The binder covered a largely helical surface of its target, a winged helix-turn-helix transcriptional regulator from Nocardia. Aromatic and aliphatic side chains made up much of this surface, with charged residues along one side. Every structure and effect on binding here came from prediction, so each is a plausible estimate and none a measurement.

Target sequence: MSEVDDKDPDDLVFKALGSATRRAMLDALKEAPRTTGGLCEFFPGLDRTTVLQHLRVLERAGLVTGRKVGRERHLSLAPMPIKRIYDRWIGEYARAAVELLDDLEAE

Starting binder sequence: SMTIGEIFKILYRKLDPEGKKKFKDEIMVFLVMKDLDVEAELSKKDIEDIEELLDEMEEDEDIDKEQVKDLKEILEKIKKKQ

Predicted complex (target, then binder):
């Protein structure tokens, strides 16, 4: 039944961004790519399992990518899914703004 | 001319309940993009307009108050950087 759970990729992004912890993880990766261990050290109040659960949500949304380099996994911020939503919305917003201006002039 | 913040407030008020929920998600993405992009800025007027929008959303029965709290936290982070 993956079709019923085959969510809009945007919904995965919205879900991922709904946690303050996950947003802080993105901030940490914006500053620099980090190993999984390095990311865990950035959040000493969270156990490793909790960090990995958040990381899976971020990776599923496409917001974090990982590369294995030797024995370590290097994590990087991948802003493309956020930018895709932002760019599409800006286009829709531009059209709505034109319509609003037309409505105001028609008073 | 209208600012982005003014347009957001007007668009929100025109939406049905389903559209308001989607708009909330889009505002989240907008604010996160502004927060993550060090070169992105919001004018003082935009910040004030967005704060007013978030207050209105917080009182709207169709919007989850905890999700509005998340939006307010992101806006506060943006304000501190600017």
């Amino acid at each position: 039944m993956s079709e019923v759970d085959d969510k809009d990729p945007d919904d995965l992004v919205f879900k991922a961004l709904g946690s303050a912890t996950r947003r802080a993880m993105l901030d940490a990766l914006k500053e620099a790519p980090r190993t999984t261990g390095g990311l865990c050290e950035f959040f000493p109040g969270l156990d490793r399992t909790t960090v990995l659960q958040h990381l899976r949500v971020l990776e599923r949304a496409g917001l974090v990518t990982g590369r294995k380099v030797g024995r370590e996994r290097h994590l990087s911020l991948a802003p493309m899914p956020i930018k895709r939503i932002y760019d599409r919305w800006i286009g829709e917003y531009a059209r709505a703004a034109v319509e609003l201006l037309d409505d105001l002039e028609a008073e | 001319s209208m600012t982005i913040g003014e347009i957001f407030k007007i668009l929100y008020r025109k939406l049905d309940p389903e559209g308001k929920k989607k708009f909330k998600d889009e505002i989240m993405v907008f604010l996160v993009m502004k927060d993550l992009d060090v070169e992105a800025e919001l004018s003082k007027k935009d910040i004030e307009d967005i704060e007013e929008l978030l207050d209105e959303m917080e009182e709207d029965e169709d919007i989850d108050k905890e999700q509005v709290k998340d939006l307010k936290e992101i806006l506060e982070k943006i304000k501190k950087k600017q």

At the start, the binder's first helix lay against target Trp89, Tyr93, Ala96, Ala97 and Leu100. Its second helix ran across target Phe14, Leu17, Ile82, Ile85, Tyr86 and Trp89, ending near Lys30, and its fourth formed salt bridges with target Arg23 and Asp27. All replacements were in the binder, and each design was made from and compared with the best design so far, initially this one.

With I7V, M33E and D35K, the binder was predicted to bind the target far less avidly. Binder Ile7 had rested on target Tyr93 and Ala97, Met33 on target Ile82 and Tyr86, and Asp35 near the like charge of target Asp27. No reliable pose emerged. Lysine might have eased that repulsion, but a charged glutamate on a hydrophobic patch, together with a shorter side chain at 7, plausibly cost more.

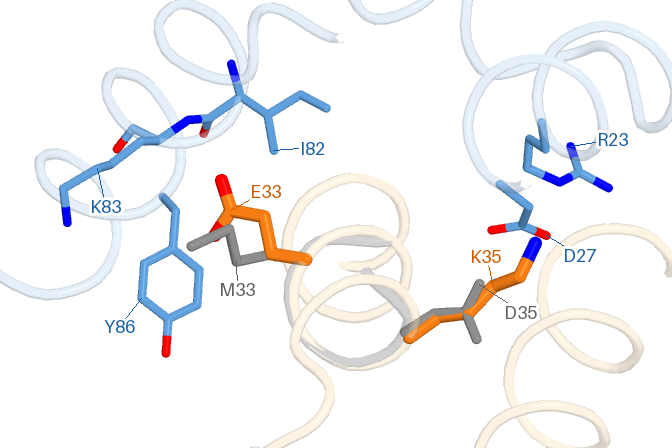
M33E and D35K, laid onto the earlier pose near target Asp27, Ile82 and Tyr86, with old side chains gray, new ones orange and target residues blue. Here and below, any dashes link polar atoms that lie close in one sampled model; the text follows the consensus of the predictions, so the two can differ.

Predicted binding under E26F, I27L and L36K was impaired. Binder Glu26 and Ile27 had both touched target Trp89, the glutamate also through a hydrogen bond, while binder Leu36 had leaned on target Leu26 and Lys30. The new pose was uncertain, though placing a lysine beside target Lys30 could have been unfavorable.

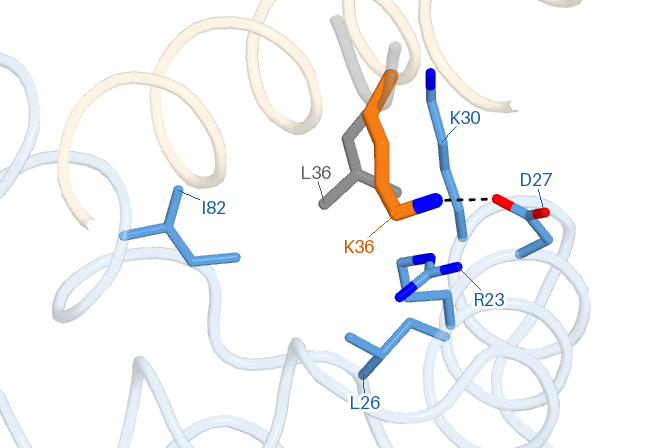
L36K beside target Leu26, Asp27 and Lys30.

The bottom line on I27F, V29M and D70Q was poorer predicted binding. Binder Val29 had nestled among target Phe14, Ile85 and Tyr86, and binder Asp70 had paired with target Arg23. This design could not be placed with confidence. Larger side chains at 27 and 29 may have crowded the aromatic surface, and neutral glutamine could not keep the salt bridge.

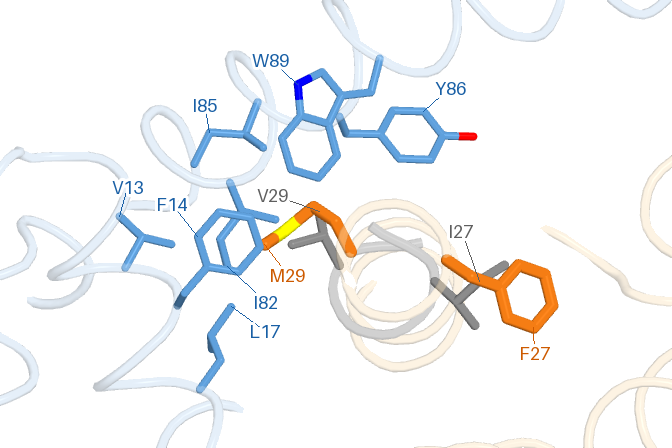
V29M and I27F with target Phe14, Ile85, Tyr86 and Trp89.

With L11A, K14S and V38G, the binder was expected to bind less avidly. Binder Leu11 had touched target Ala96, whereas the alanine met Tyr93. Serine gave up the contact of binder Lys14 with target Leu100, and loop position 38 still only grazed target Lys30. Binder Ile4 and Phe8 traded target Tyr93 for Ile90, suggesting that the first helix had shifted as its side chains shrank.

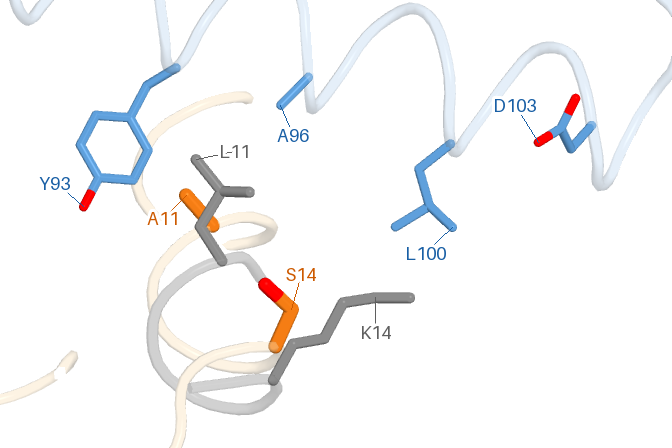
L11A and K14S opposite target Tyr93, Ala96 and Leu100.

Modelled binding under F8G, I27K and K34L was greatly impaired, and no dependable pose was found. Binder Phe8 had lain against target Trp89 and Tyr93, Ile27 had shared that tryptophan, and Lys34 had only brushed target Tyr86. Glycine removed an entire ring and tends to loosen helices, while lysine brought charge to a nonpolar contact. Either could have contributed.

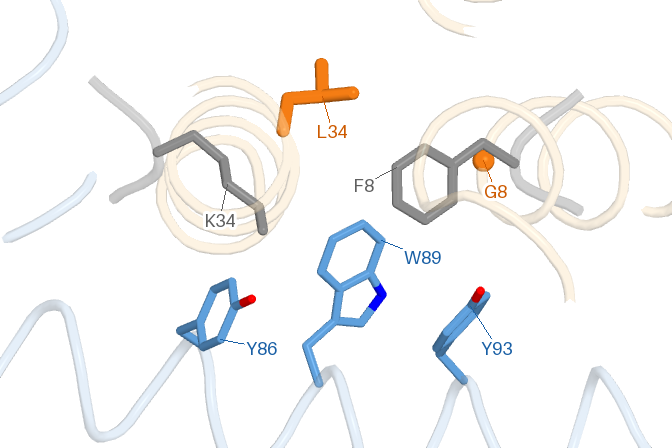
F8G and K34L, laid onto the earlier pose by target Tyr86, Trp89 and Tyr93.

For K14Q and E26V, the bottom line was essentially unaffected predicted binding. Glutamine kept the contact of binder Lys14 with target Leu100. Valine lost the hydrogen bond from binder Glu26 to target Trp89, but escaped the repulsion from target Glu92 and touched both Trp89 and Tyr93. Gains and losses, including some along the first helix, apparently balanced, and the starting design stayed in place.

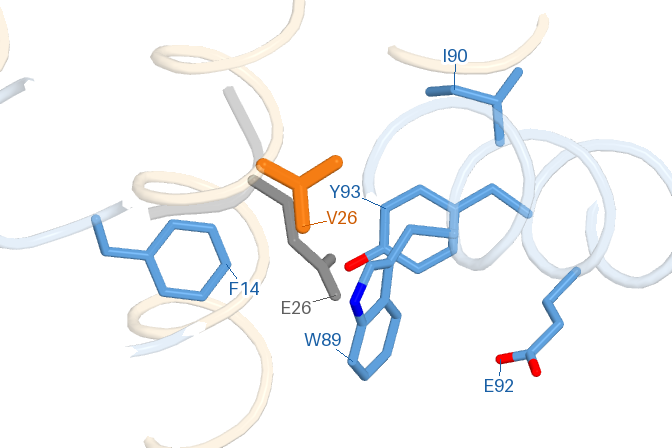
E26V near target Trp89, Glu92 and Tyr93.

With I4M and D70E, the binder was expected to bind much as before. Methionine kept the contact of binder Ile4 with target Tyr93 and added a hydrogen bond involving the backbone. Glutamate, like binder Asp70, formed a salt bridge to target Arg23, though it no longer packed against it. Both replacements conserved the side chain's character, and neither was retained.

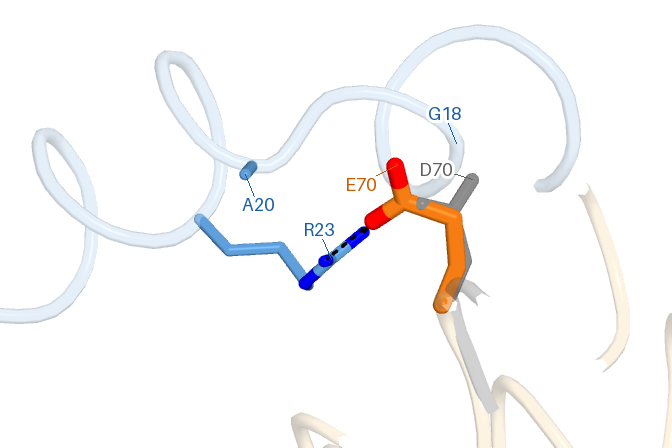
D70E with target Gly18, Ala20 and Arg23.

Binding under V29L and L36Y was predicted to be impaired. Both replacements added bulk, one where binder Val29 met target Phe14, Ile85 and Tyr86, the other where binder Leu36 met target Leu26 and Lys30. The pose was unresolved, but a second loss involving a larger residue at 29 suggested limited room there.

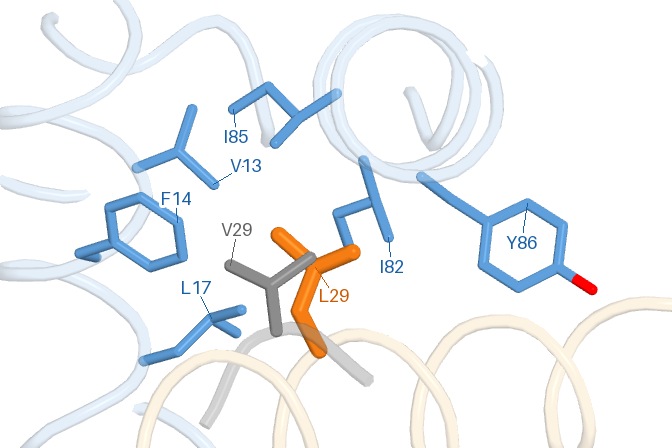
V29L among target Phe14, Leu17, Ile85 and Tyr86.

The bottom line on T3V, L36G and I74V was improved predicted binding. Glycine shed the packing of binder Leu36 but kept the backbone hydrogen bond to target Lys30. Binder Val74 touched target Arg23 as isoleucine had, and loop position 3 still made no lasting contact. Binder Lys22 gained a salt bridge to target Asp11 and a contact with Phe14, and binder Met28 reached target Arg23. Less bulk may have let the second helix settle differently. This became the best design so far, and all three replacements were carried forward.

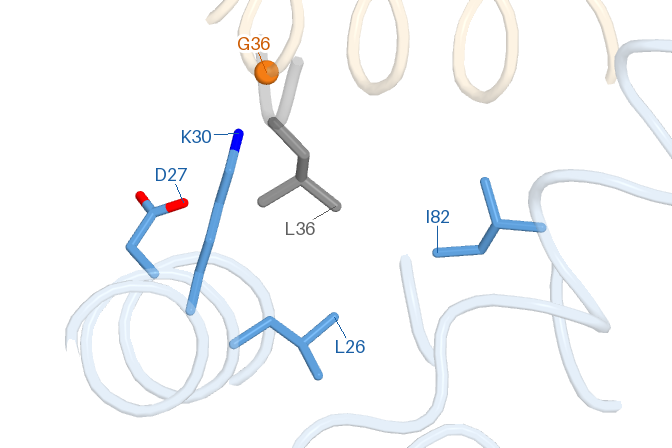
L36G beside target Leu26, Asp27 and Lys30.

With F8H, I10T and F30M, the binder was expected to bind far less avidly. Binder Phe8 had contacted target Trp89 and Tyr93, Ile10 target Leu100, and Phe30 target Tyr86 and Trp89. No trustworthy pose remained. Two hydrophobic contacts had become more polar and a flat ring had become a flexible chain, probably a poor match for this aromatic surface.

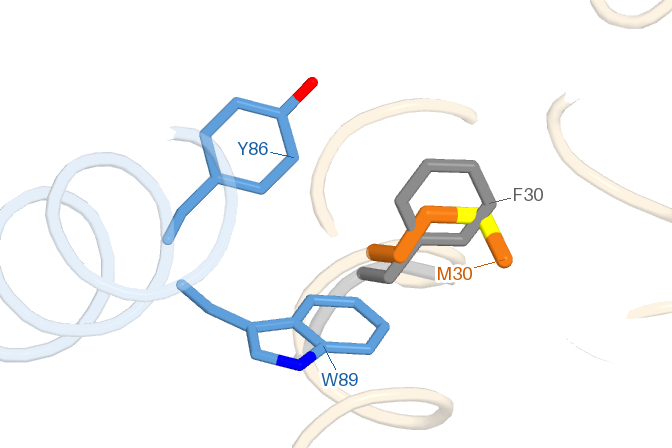
F30M, laid onto the earlier pose against target Tyr86 and Trp89.

Computed binding under I7L, I10F and G36K was severely impaired. Binder Ile7 had sat on target Tyr93 and Ala97, Ile10 on target Leu100, and Gly36 had been hydrogen-bonded to target Lys30. The pose was too uncertain to assign a cause. Phenylalanine may have been too bulky, and lysine at 36 again risked repulsion from target Lys30.

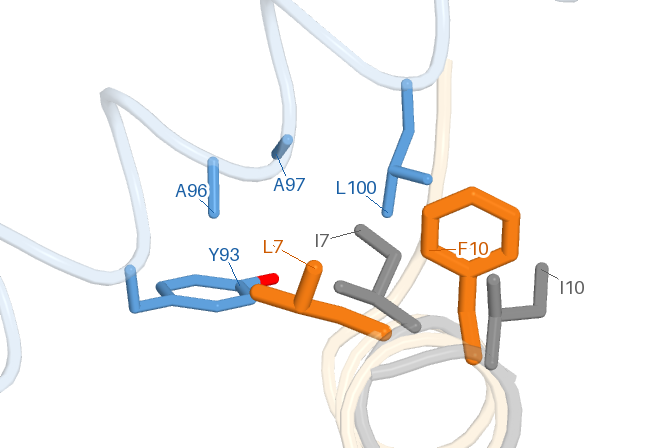
I7L and I10F, laid onto the earlier pose near target Tyr93, Ala97 and Leu100.

For E26H and I27L, the bottom line was improved predicted binding. Histidine gave up the hydrogen bond of binder Glu26 and its repulsion from target Glu92, and packed against both target Phe14 and Trp89. Leucine made only glancing contact with Trp89, less than binder Ile27 had. Binder Phe30 gained target Ile90 and Met33 gained target Lys83, while Lys22 left target Phe14. A small, mostly neutral ring plausibly suited the aromatic neighbors, although histidine was never tested alone. Both replacements joined the best design so far.

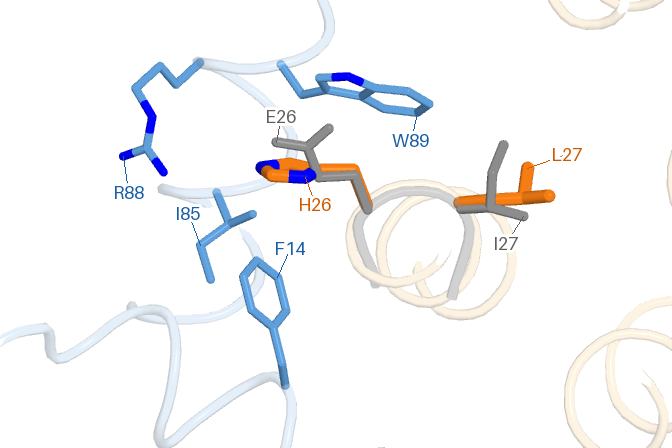
E26H and I27L with target Phe14, Ile85 and Trp89.

With I10A, D25N and K77N, the binder was predicted to bind less avidly. Position 10 was by then only skimming target Leu100, as did the alanine. Asparagine at 25 loosened the contact of binder Asp25 with target Phe14, and asparagine at 77 lost the salt bridge from binder Lys77 to target Asp27. These losses presumably outweighed new contacts from binder Met2 to target Ala97 and binder Val32 to target Leu17.

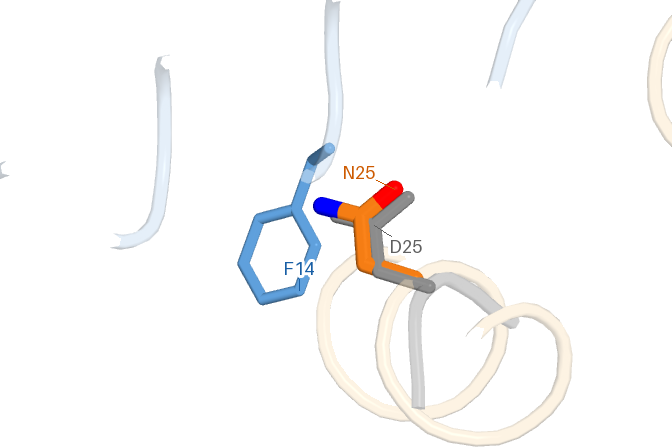
D25N next to target Phe14.

Predicted binding under I7K, L11I and D70E was improved. Lysine kept the contact of binder Ile7 with target Ala97 but left Tyr93, which position 11 touched both before and after. Glutamate held the packing and salt bridge of binder Asp70 with target Arg23 and added a hydrogen bond to the backbone of target Ala20. Its longer reach may have helped, but D70E had earlier brought no gain alongside I4M, so any benefit seemed to depend on context. All three were carried into the new best design so far.

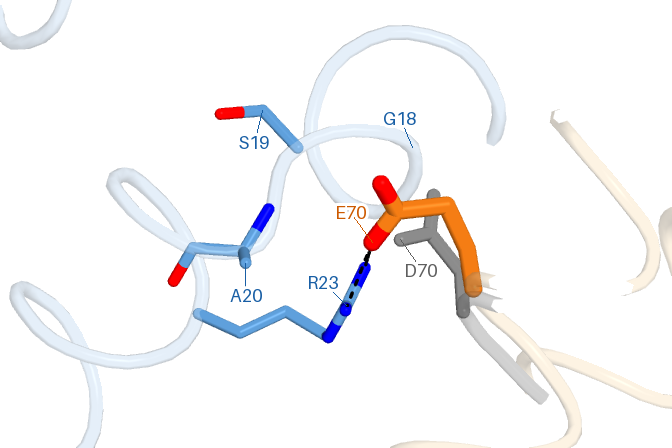
D70E alongside target Ser19, Ala20 and Arg23.

The bottom line on H26G and E70A was poorer predicted binding. Glycine lost the contact of binder His26 with target Phe14 and scarcely reached Trp89. Alanine lost the links from binder Glu70 to target Ala20 and Arg23, and binder Met28 also left that arginine. Removing a ring and a charge had presumably weakened two separate anchoring points.

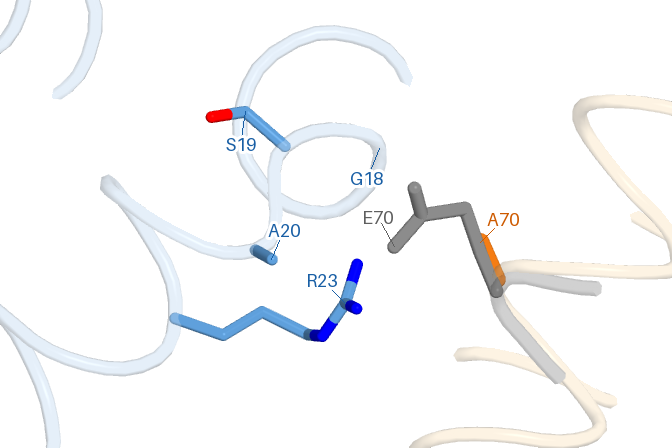
E70A near target Gly18, Ala20 and Arg23.

With I11Q, M28D and F30Y, the binder was expected to bind far less avidly. Binder Ile11 had rested on target Tyr93, Met28 on target Leu17 and Arg23, and Phe30 on target Tyr86, Trp89 and Ile90. No pose could be trusted. Each replacement added polarity to a packing contact, and burying such groups probably cost more than aspartate could gain near the arginine.

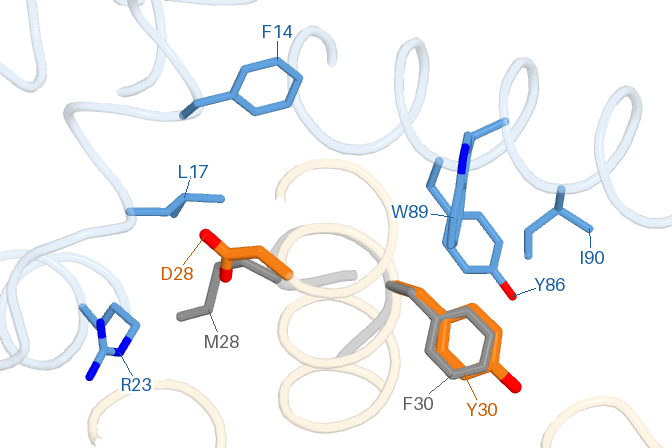
F30Y and M28D, laid onto the earlier pose by target Leu17, Arg23, Tyr86 and Trp89.

Modelled binding under F8M, I11L and F30D was greatly impaired, again without a reliable pose. Binder Phe8 had touched target Trp89, and Ile11 target Tyr93. Leucine at 11 had been tolerated earlier, so suspicion fell on the two lost rings, especially where aspartate brought charge to the site of binder Phe30 against target Tyr86, Trp89 and Ile90.

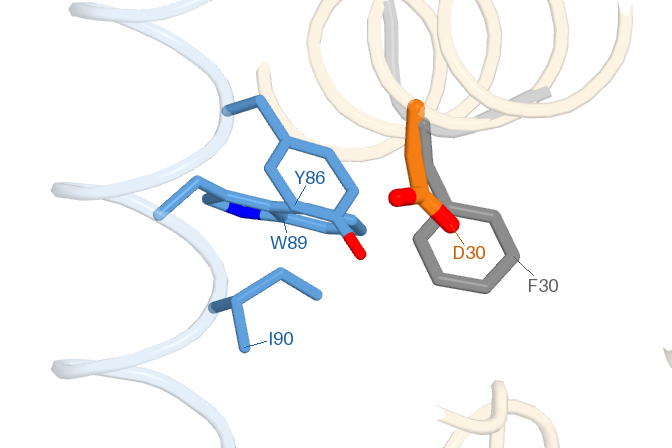
F30D, laid onto the earlier pose at target Tyr86, Trp89 and Ile90.

The best design overall combined T3V, I7K, L11I, E26H, I27L, L36G, D70E and I74V. It was predicted to bind far better than the starting binder, with a confidently modelled interface.

Final binder sequence: SMVIGEKFKIIYRKLDPEGKKKFKDHLMVFLVMKDGDVEAELSKKDIEDIEELLDEMEEDEDIDKEQVKELKEVLEKIKKKQ

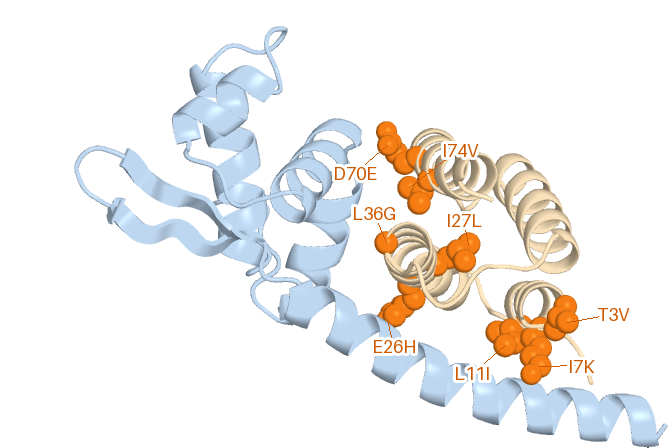
The final complex, with the target pale blue, the binder pale orange and side chains that differ from the start as orange spheres.

Because replacements always came in groups, the preferences at single positions remained inferences. The predictions favored a hydrophobic center, with binder Phe8 and Phe30 against target Trp89, compact Val29 among target Phe14, Ile85 and Tyr86, Met28 on target Leu17, and Met33 on target Ile82 and Tyr86. Around this they favored histidine at 26 by target Phe14 and Trp89, an aliphatic residue at 11 on target Tyr93, and glycine at 36 by target Lys30. At the polar edge they favored complementary charges, with binder Glu70 and Glu73 facing target Arg23 and binder Lys77 facing target Asp27. They weighed against replacing Phe8 or Phe30, enlarging 29, putting acids at 28, 30 or 33, placing lysine or tyrosine at 36, and removing the charge at 70 or 77.